# Designing a minibinder against hydroxyethylthiazole kinase

The target is hydroxyethylthiazole kinase from Bacillota, possibly a single domain of it.

Target sequence: AVTEENLEEGIEFAKAFAKKAGCIVAITGAIDLVSDADRCYVIRNGRPEMGKITGTGCQLSGMMTAFLTANPEQKLEAAAAAVCTMGLAGEIGWSYMQKGDGNATYRNRIIDAIYNMDKETLDKGAKYEIR

Starting binder: MHIEFELGGEELEIDIDIDEDGPVSIVSFLRVDDITVFVAVVNGDLVIIIFDDDDRIVIRDVEEIDDNRVLITLERPDGSELIFDLRLDN

The two are predicted to dock like this:
């Protein structure tokens, strides 16, 4: 996982991996990285509670398809937006959790937050830098 | 494309057809300890998602063996090593 303590090594790894494999690589953790060979988005959205929910990787892949389809000439930016959306959805979904709610409810809150996400919400809530 | 992953002694082999323009396909995944690696093809682009549930694994070293192979040494919180061996056969 990428944290503040290993951030620089994580960025170097992400770029080298993406270059070698010829891909966009996403590394999720406390800090998310989304990288191609040249640039790495460092994304700080999300909640620690998301780590207990299964299926988020599959959802992220689906969101990347939608974002990449909408932005075929800005593939890295589209992939980063998908990761930001996932993390921000985790934040929004958490804000609706109530006493007694569990992971099944949290998963559904995240799904609803993704469904309702719009450009303005993402622009205001995304926490990223480009390295 | 042929991709082989080895992580902590577990191995996954994948043949990927990235020429197809189409929806997302999650081709495969590998889980060792708290690390999950998803391999996906998204509208003809290879996307690799590395999901680390522990949040504490540290990247120690990246070594390019040759044009088709890279080794990544990861360090667990207890100081032990986990080797991620990525091999690509185009």
């Amino acid at each position: 996982a990428v944290t503040e303590e290993n951030l620089e090594e994580g960025i170097e790894f992400a770029k080298a991996f993406a270059k070698k494999a010829g891909c966009i690589v996403a590394i999720t953790g406390a800090i998310d990285l989304v990288s191609d060979a040249d640039r790495c988005y460092v994304i700080r959205n999300g909640r620690p509670e998301m780590g207990k929910i299964t299926g988020t990787g599959c959802q992220l892949s689906g969101m990347m398809t939608a974002f990449l389809t909408a932005n075929p000439e800005q593939k890295l930016e589209a992939a980063a937006a998908a990761v930001c959306t996932m993390g921000l959805a985790g934040e929004i979904g958490w804000s609706y959790m109530q006493k007694g709610d569990g992971n099944a409810t949290y998963r559904n809150r995240i799904i609803d937050a993704i469904y309702n996400m719009d450009k303005e919400t993402l622009d205001k809530g995304a926490k990223y830098e480009i390295r | 494309m042929h991709i082989e992953f080895e992580l902590g002694g577990e191995e996954l082999e994948i043949d990927i057809d990235i020429d197809e323009d189409g929806p997302v396909s999650i081709v495969s995944f590998l889980r060792v300890d708290d690390i999950t690696v998803f391999v996906a093809v998204v509208n003809g682009d290879l996307v690799i998602i590395i999901f680390d549930d522990d949040d504490r694994i540290v990247i120690r070293d990246v070594e390019e063996i040759d044009d088709n192979r890279v080794l990544i040494t990861l360090e667990r919180p207890d100081g032990s090593e986990l080797i991620f061996d990525l091999r690509l056969d185009n």

All structures and binding outcomes here were predicted, and none was measured.

## Trial 1

N43D, D45E and L86I changed a binder loop residue grazing target Thr69, a salt bridge to target Lys75 and a contact with target Phe17. Predicted binding was essentially unchanged, and the starting design stayed. Asp43 made a backbone hydrogen bond to Lys75, Glu45 packed there without the salt bridge, and Ile86 still met Phe17, perhaps an even trade.

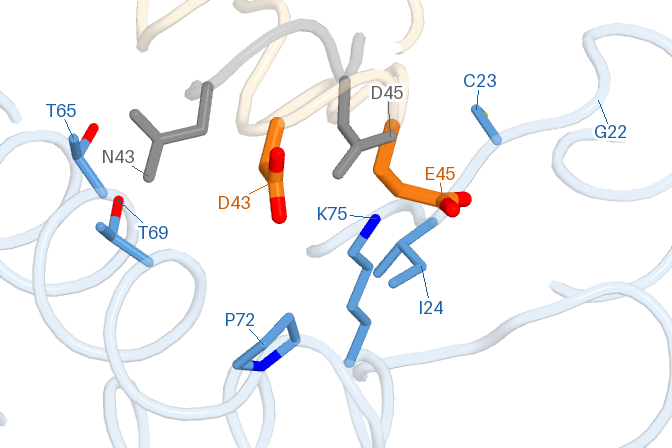
D45E and N43D near target Ile24, Thr69 and Lys75, with old side chains gray, new ones orange and target residues blue. The close-ups each come from a single predicted structure, whose polar contacts are dashed; some don't hold up in repeat predictions, and the text doesn't count them.

## Trial 2

Next came V47W, D55I and R56F. Binder Val47 had brushed target Ile24 and Met64, Asp55 lay against target Ala1, and Arg56 had no lasting partner. Predicted binding was weaker. No reliable pose emerged, though tryptophan may have been too bulky for this strand position.

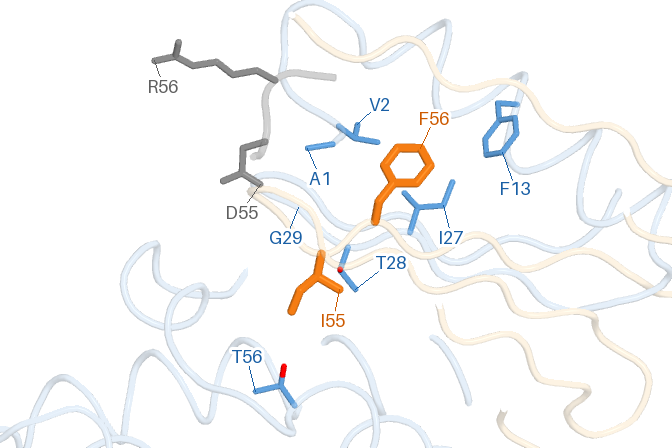
D55I and R56F, overlaid on the earlier pose, near target Ala1, Thr28 and Gly29.

## Trial 3

D45Y, D53L and D67N removed three binder aspartates, which had respectively paired with target Lys75, grazed Gly51 and made a backbone hydrogen bond to Lys20. The set was computed to be unfavorable. Its placement was uncertain, so no contacts explain the loss.

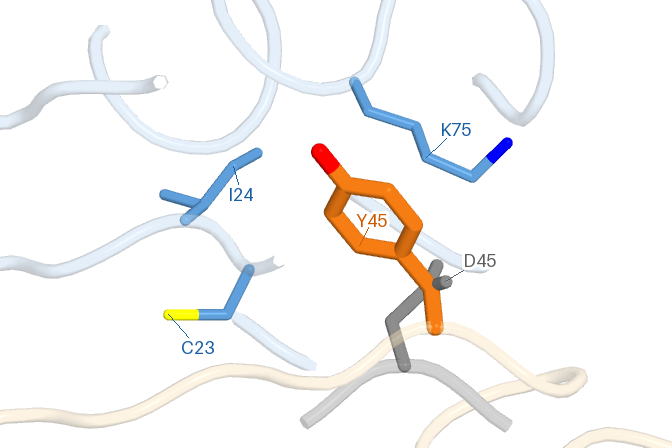
D45Y beside target Cys23, Ile24 and Lys75.

## Trial 4

G22E altered a binder loop away from the contacts, while D45K and V47G replaced the partner of target Lys75 and the valine near target Met64. Predicted binding fell sharply, with no dependable pose. Lysine could repel Lys75, and glycine tends to destabilize strands.

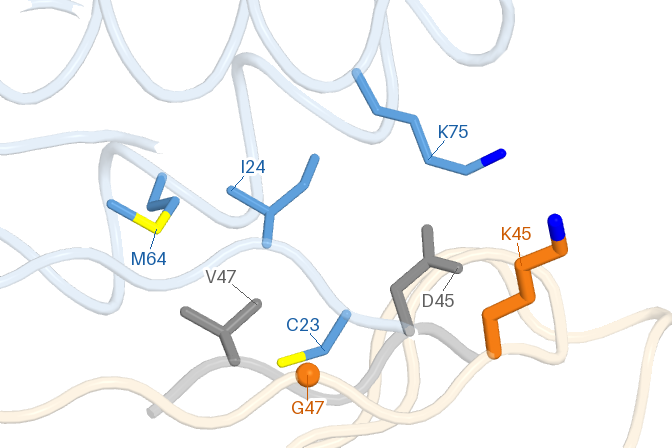
V47G and D45K near target Ile24, Met64 and Lys75.

## Trial 5

I50V, F51W and L86M changed binder residues resting on target Ile27, Thr28 and Phe17, respectively. Predicted binding was reduced. All three stayed hydrophobic, so shape may have mattered, but the complex was too uncertain to tell.

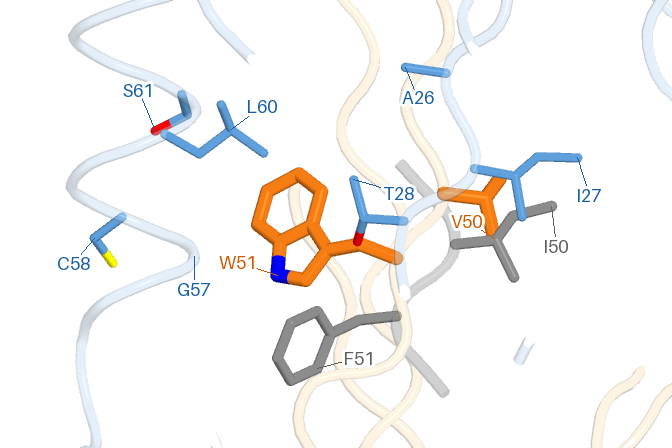
F51W and I50V near target Ile27, Thr28 and Gly57.

## Trial 6

D45Y returned with I50D and D55R, at binder positions touching target Lys75, Ile27 and Ala1, respectively. The combination was computed to be strongly unfavorable, and gave no trustworthy pose. Ile50 had paired its backbone with target Ala26 and Thr28, and a charge there plausibly disturbed that pairing.

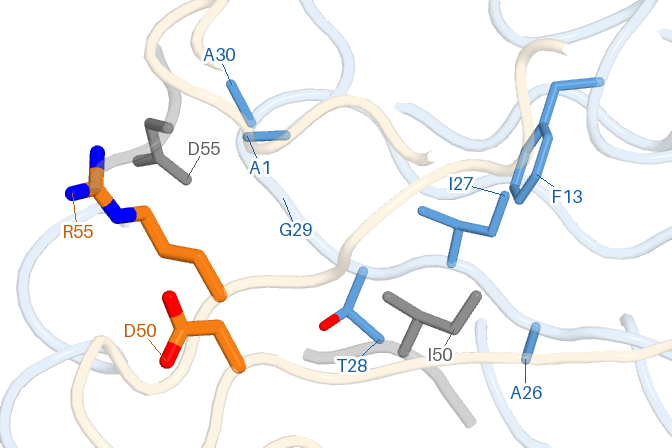
I50D and D55R, overlaid on the earlier pose, near target Ala1, Ile27 and Thr28.

## Trial 7

The mutations were S25V, F51Y and D66E. Binder Ser25 had no regular contact, Phe51 rested on target Thr28, and Asp66 made a backbone hydrogen bond to target Lys20. Predicted binding was much stronger, and this became the best design so far. Val25 packed on target Thr65, while Tyr51 added target Thr56 and Gly57, hydrogen bonding to Thr56. Glu66 lost its contact, so the other two probably supplied the gain.

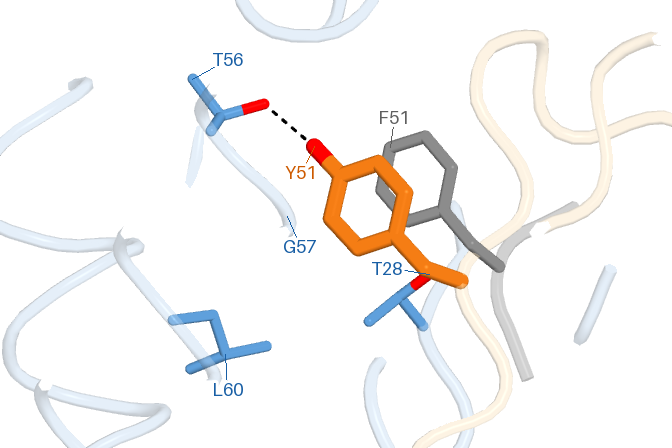
F51Y among target Thr28, Thr56, Gly57 and Leu60.

## Trial 8

D45Q neutralized the binder's partner for target Lys75, and I48V shortened a side chain lying on target Phe17 and Cys23. Predicted binding improved, and both were carried forward. Gln45 packed against target Ile24 and Lys75, so the salt bridge was apparently dispensable. Val48 kept its backbone bonds and traded Cys23 for target Val25, perhaps seating the strand more closely.

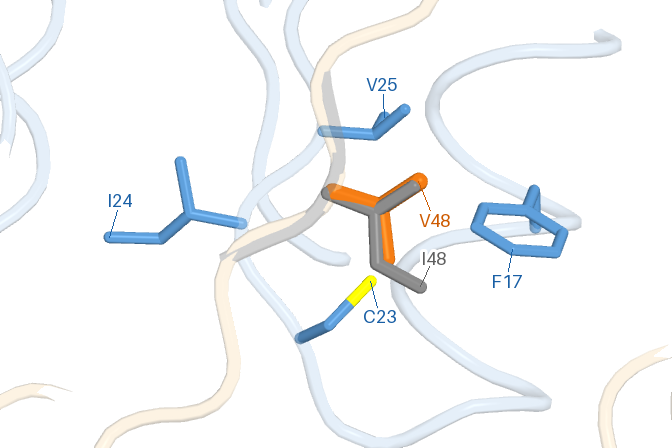
I48V beside target Phe17, Cys23 and Val25.

## Trial 9

A40Q lengthened a binder residue just reaching target Thr65, and V48I restored isoleucine against target Phe17 and Val25. Predicted binding held level, and neither was kept. Gln40 hydrogen bonded to target Ser61 and Thr65, while Ile48 shifted from Val25 to Cys23. A gain and a loss may have cancelled.

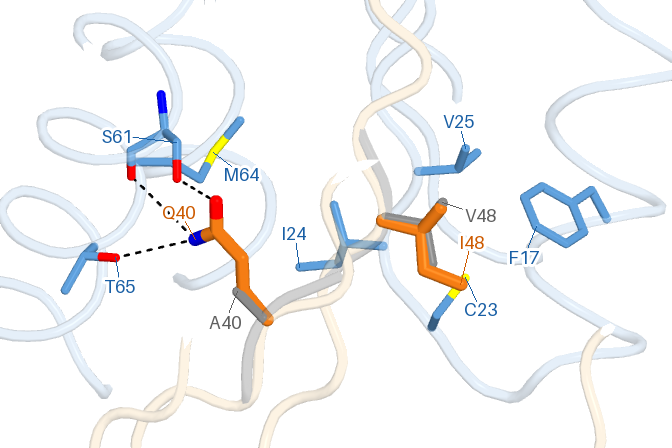
V48I and A40Q near target Phe17, Val25, Ser61 and Thr65.

## Trial 10

G22T, I49V and I50Y changed a noncontacting binder glycine and two strand residues: Ile49 on target Ala26, Ser61 and Met64, and Ile50 on target Ala26 through Thr28. Predicted binding was far weaker. The binder adopted another pose, with positions 49 and 50 disengaged, suggesting that this stretch had anchored it.

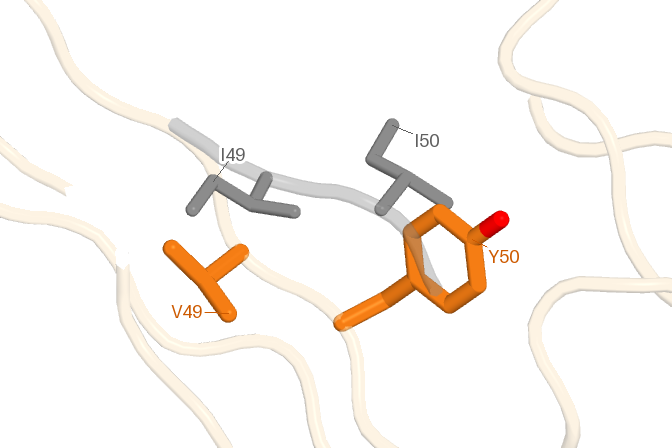
I49V and I50Y, with the old binder overlaid on the new pose and no target residues drawn.

## Trial 11

D55N, R56K and I59H altered binder residues that lay on target Gly29, brushed Ala1, and packed on Phe13 and Ile27, respectively. Predicted binding dropped steeply, leaving no credible pose. Polar histidine in a hydrophobic contact is the likeliest suspect, though it was not isolated.

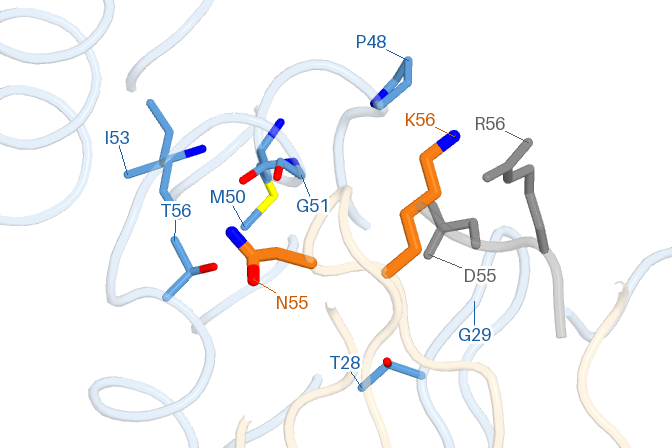
D55N and R56K, overlaid on the earlier pose, near target Thr28, Gly29 and Thr56.

## Trial 12

V27S, V48L and V70E replaced three binder valines. The first skimmed target Ser61 and Thr65, the second met Phe17 and Val25, and the third covered Phe17, Lys20 and Ala21. The result was computed to be highly unfavorable. Ser27 made no contact, Leu48 lost Val25, and Glu70 gave up Phe17 and Ala21 while forming a salt bridge with Lys20. The ion pair seemingly could not repay the lost packing.

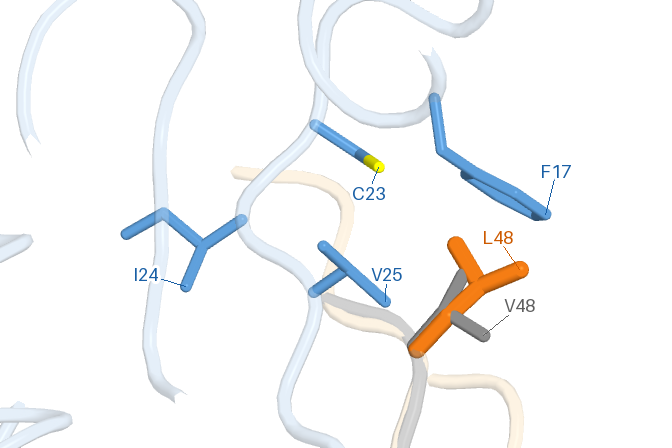
V48L beside target Phe17, Cys23 and Val25.

## Trial 13

A40Q was retried with V62M and I72V. Binder Ala40 had only grazed target Thr65, Val62 touched target Phe13, Phe17 and Lys20, and Ile72 touched Phe17. Predicted binding was stronger, making this the best design so far. Gln40 again bonded to target Ser61 and Thr65, Met62 exchanged Lys20 for target Ala16, and Val72 met both phenylalanines. Polar pairing and better hydrophobic fit may both have contributed.

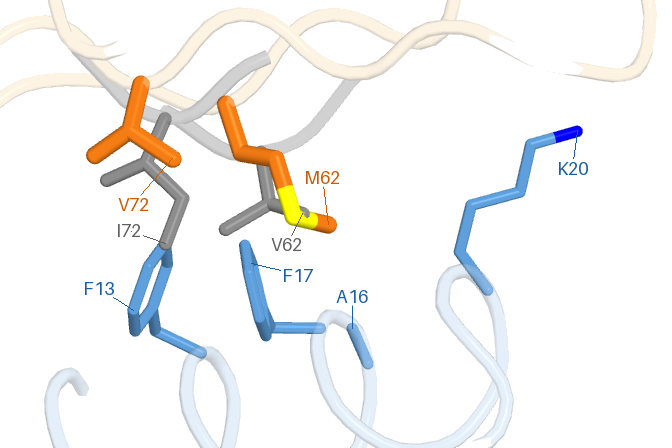
V62M and I72V against target Phe13, Ala16, Phe17 and Lys20.

## Trial 14

F38V, Q40N and E66N shortened the binder's contacts with target Gly57, Cys58 and Ser61, with Ser61 and Thr65, and with Lys20, respectively. Predicted binding was about the same, and the mutations were dropped. Val38 and Asn40 reached only Ser61, and Tyr51 lost its hydrogen bond. A new salt bridge from binder Glu64 to Lys20 may have compensated.

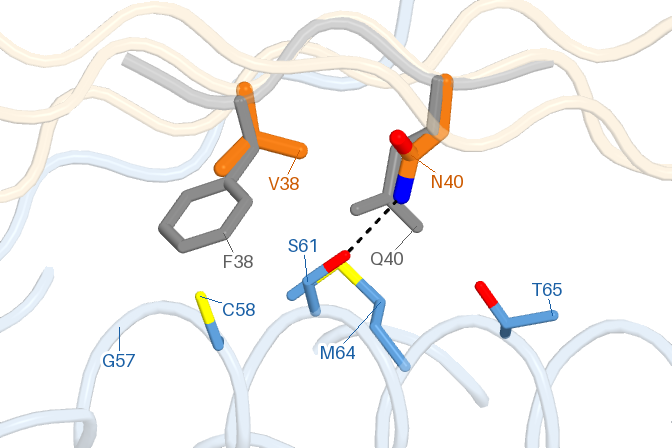
Q40N and F38V near target Gly57, Ser61 and Thr65.

## Trial 15

V48L, V70A and L86Y changed three binder residues packed around target Phe17. Predicted binding was greatly reduced. Leu48 again lost target Val25, and Ala70 touched nothing consistently. Tyr86 spread over target Phe17, Lys20 and Ala21, but apparently could not substitute for the two valines.

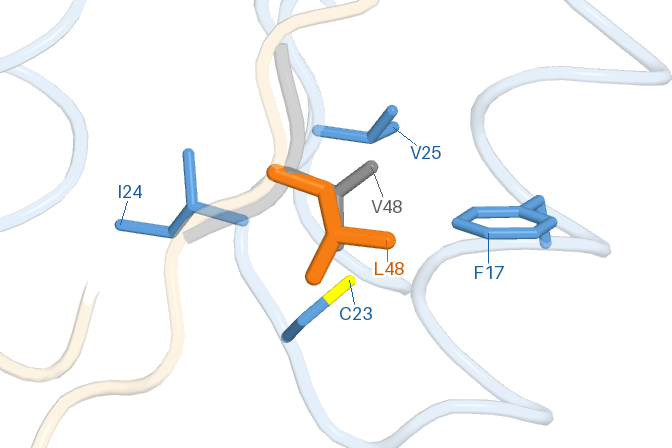
V48L near target Phe17, Ile24 and Val25.

## Trial 16

Here the mutations were D52Q, I59F and V70D. Binder Asp52 had a backbone bond to target Thr28, Ile59 lay on target Phe13 and Ile27, and Val70 on target Phe17 and Lys20. Predicted binding was much weaker. Gln52 and Phe59 gained contacts, but Asp70 abandoned Phe17 while ion pairing with Lys20. As with glutamate and alanine there, uncovering Phe17 probably hurt.

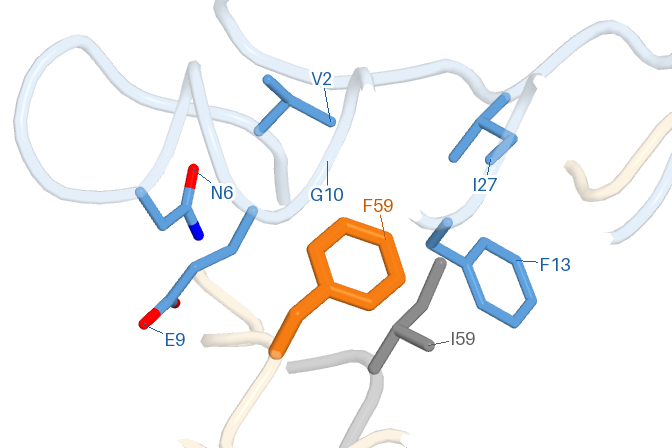
I59F among target Val2, Gly10, Phe13 and Ile27.

## Trial 17

I50T changed a binder residue backbone-paired with target Ala26 and Thr28, and L86F enlarged one on target Phe17. The pair was computed to be very unfavorable. Both kept their contacts, although binder Asp52 and Glu66 lost backbone bonds. The contacts hardly explain so large a drop.

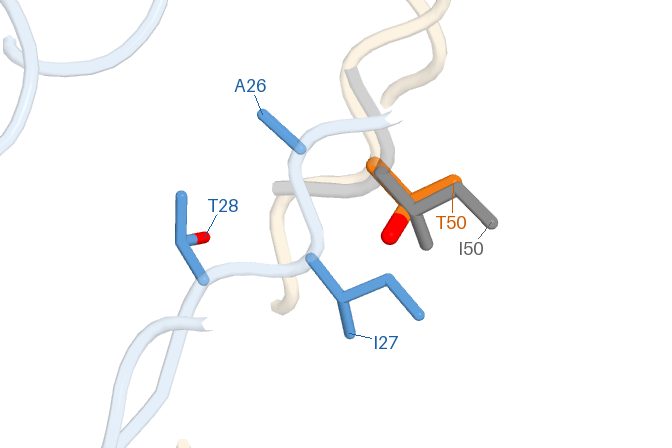
I50T alongside target Ala26, Ile27 and Thr28.

## Trial 18

Q40A, Q45D and V48I restored starting residues where the binder touched target Ser61 and Thr65, Ile24 and Lys75, and Phe17, Cys23 and Val25, respectively. Predicted binding declined markedly. The Lys75 salt bridge returned, but the side-chain contacts with Ser61, Ile24 and Val25 vanished, suggesting that these mattered more collectively.

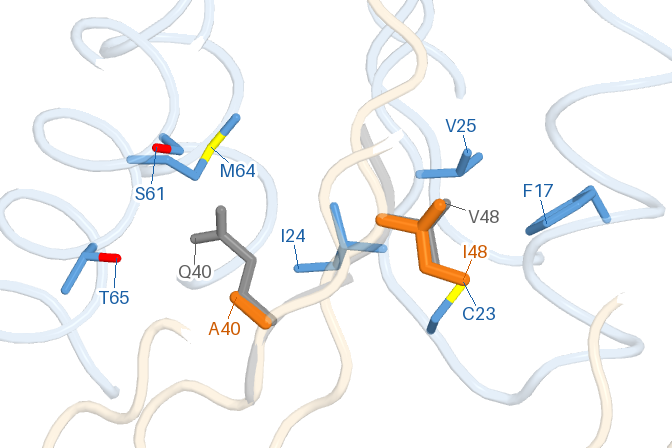
V48I and Q40A near target Phe17, Val25, Ser61 and Thr65.

## Trial 19

F38I, I49V and E64R changed binder residues on target Gly57, Cys58 and Ser61, on Ala26, Leu60, Ser61 and Met64, and on Lys20, respectively. Predicted binding was weaker. Ile38 lost Cys58, Val49 retained only Ala26, and Arg64 stayed beside Lys20. Since a smaller residue 38 had been tolerated earlier, lost packing at 49 or charge repulsion at 64 seems likelier.

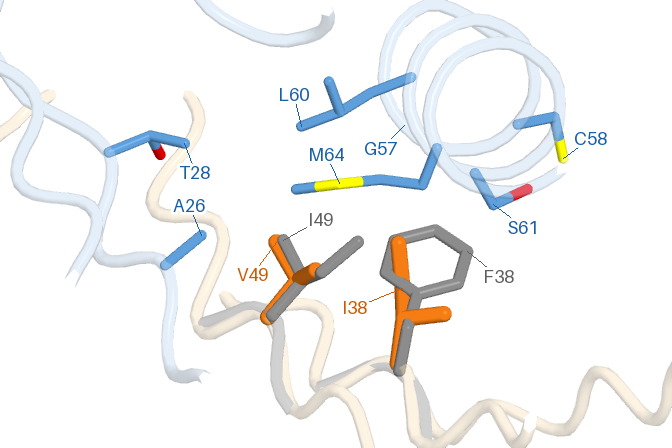
I49V and F38I near target Ala26, Cys58, Leu60 and Met64.

## The final design

The best design overall came from trial 13 and carried S25V, A40Q, D45Q, I48V, F51Y, V62M, D66E and I72V. Its interface was confidently modelled, and its predicted binding was far stronger than at the start.

Final binder: MHIEFELGGEELEIDIDIDEDGPVVIVSFLRVDDITVFVQVVNGQLVVIIYDDDDRIVIRDMEEIEDNRVLVTLERPDGSELIFDLRLDN

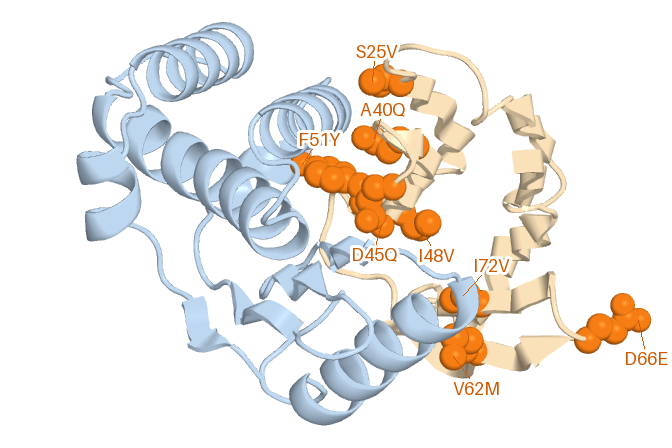
The final complex, with the target pale blue, the binder pale orange and side chains that differ from the start as orange spheres.

## What this target wants

The predictions favor a binder strand, residues 46 to 52, paired with target Ile24, Ala26 and Thr28. Along it they favor valine at 48, isoleucine at 49 and 50, and tyrosine at 51, whose hydroxyl can reach target Thr56.

On one side, target Phe13 and Phe17 suit moderately sized hydrophobic residues, namely binder Ile59, Met62, Val70, Val72 and Leu86. On the other, target Ser61 and Thr65 suit binder Gln40, with Val25 packing nearby. Neutral Gln45 suffices against target Lys75.

The predictions disfavor leucine at binder position 48, shortening Ile49, replacing Ile50, and giving up Val70's packing for a salt bridge. Because mutations always came in groups, each of these preferences remains an inference.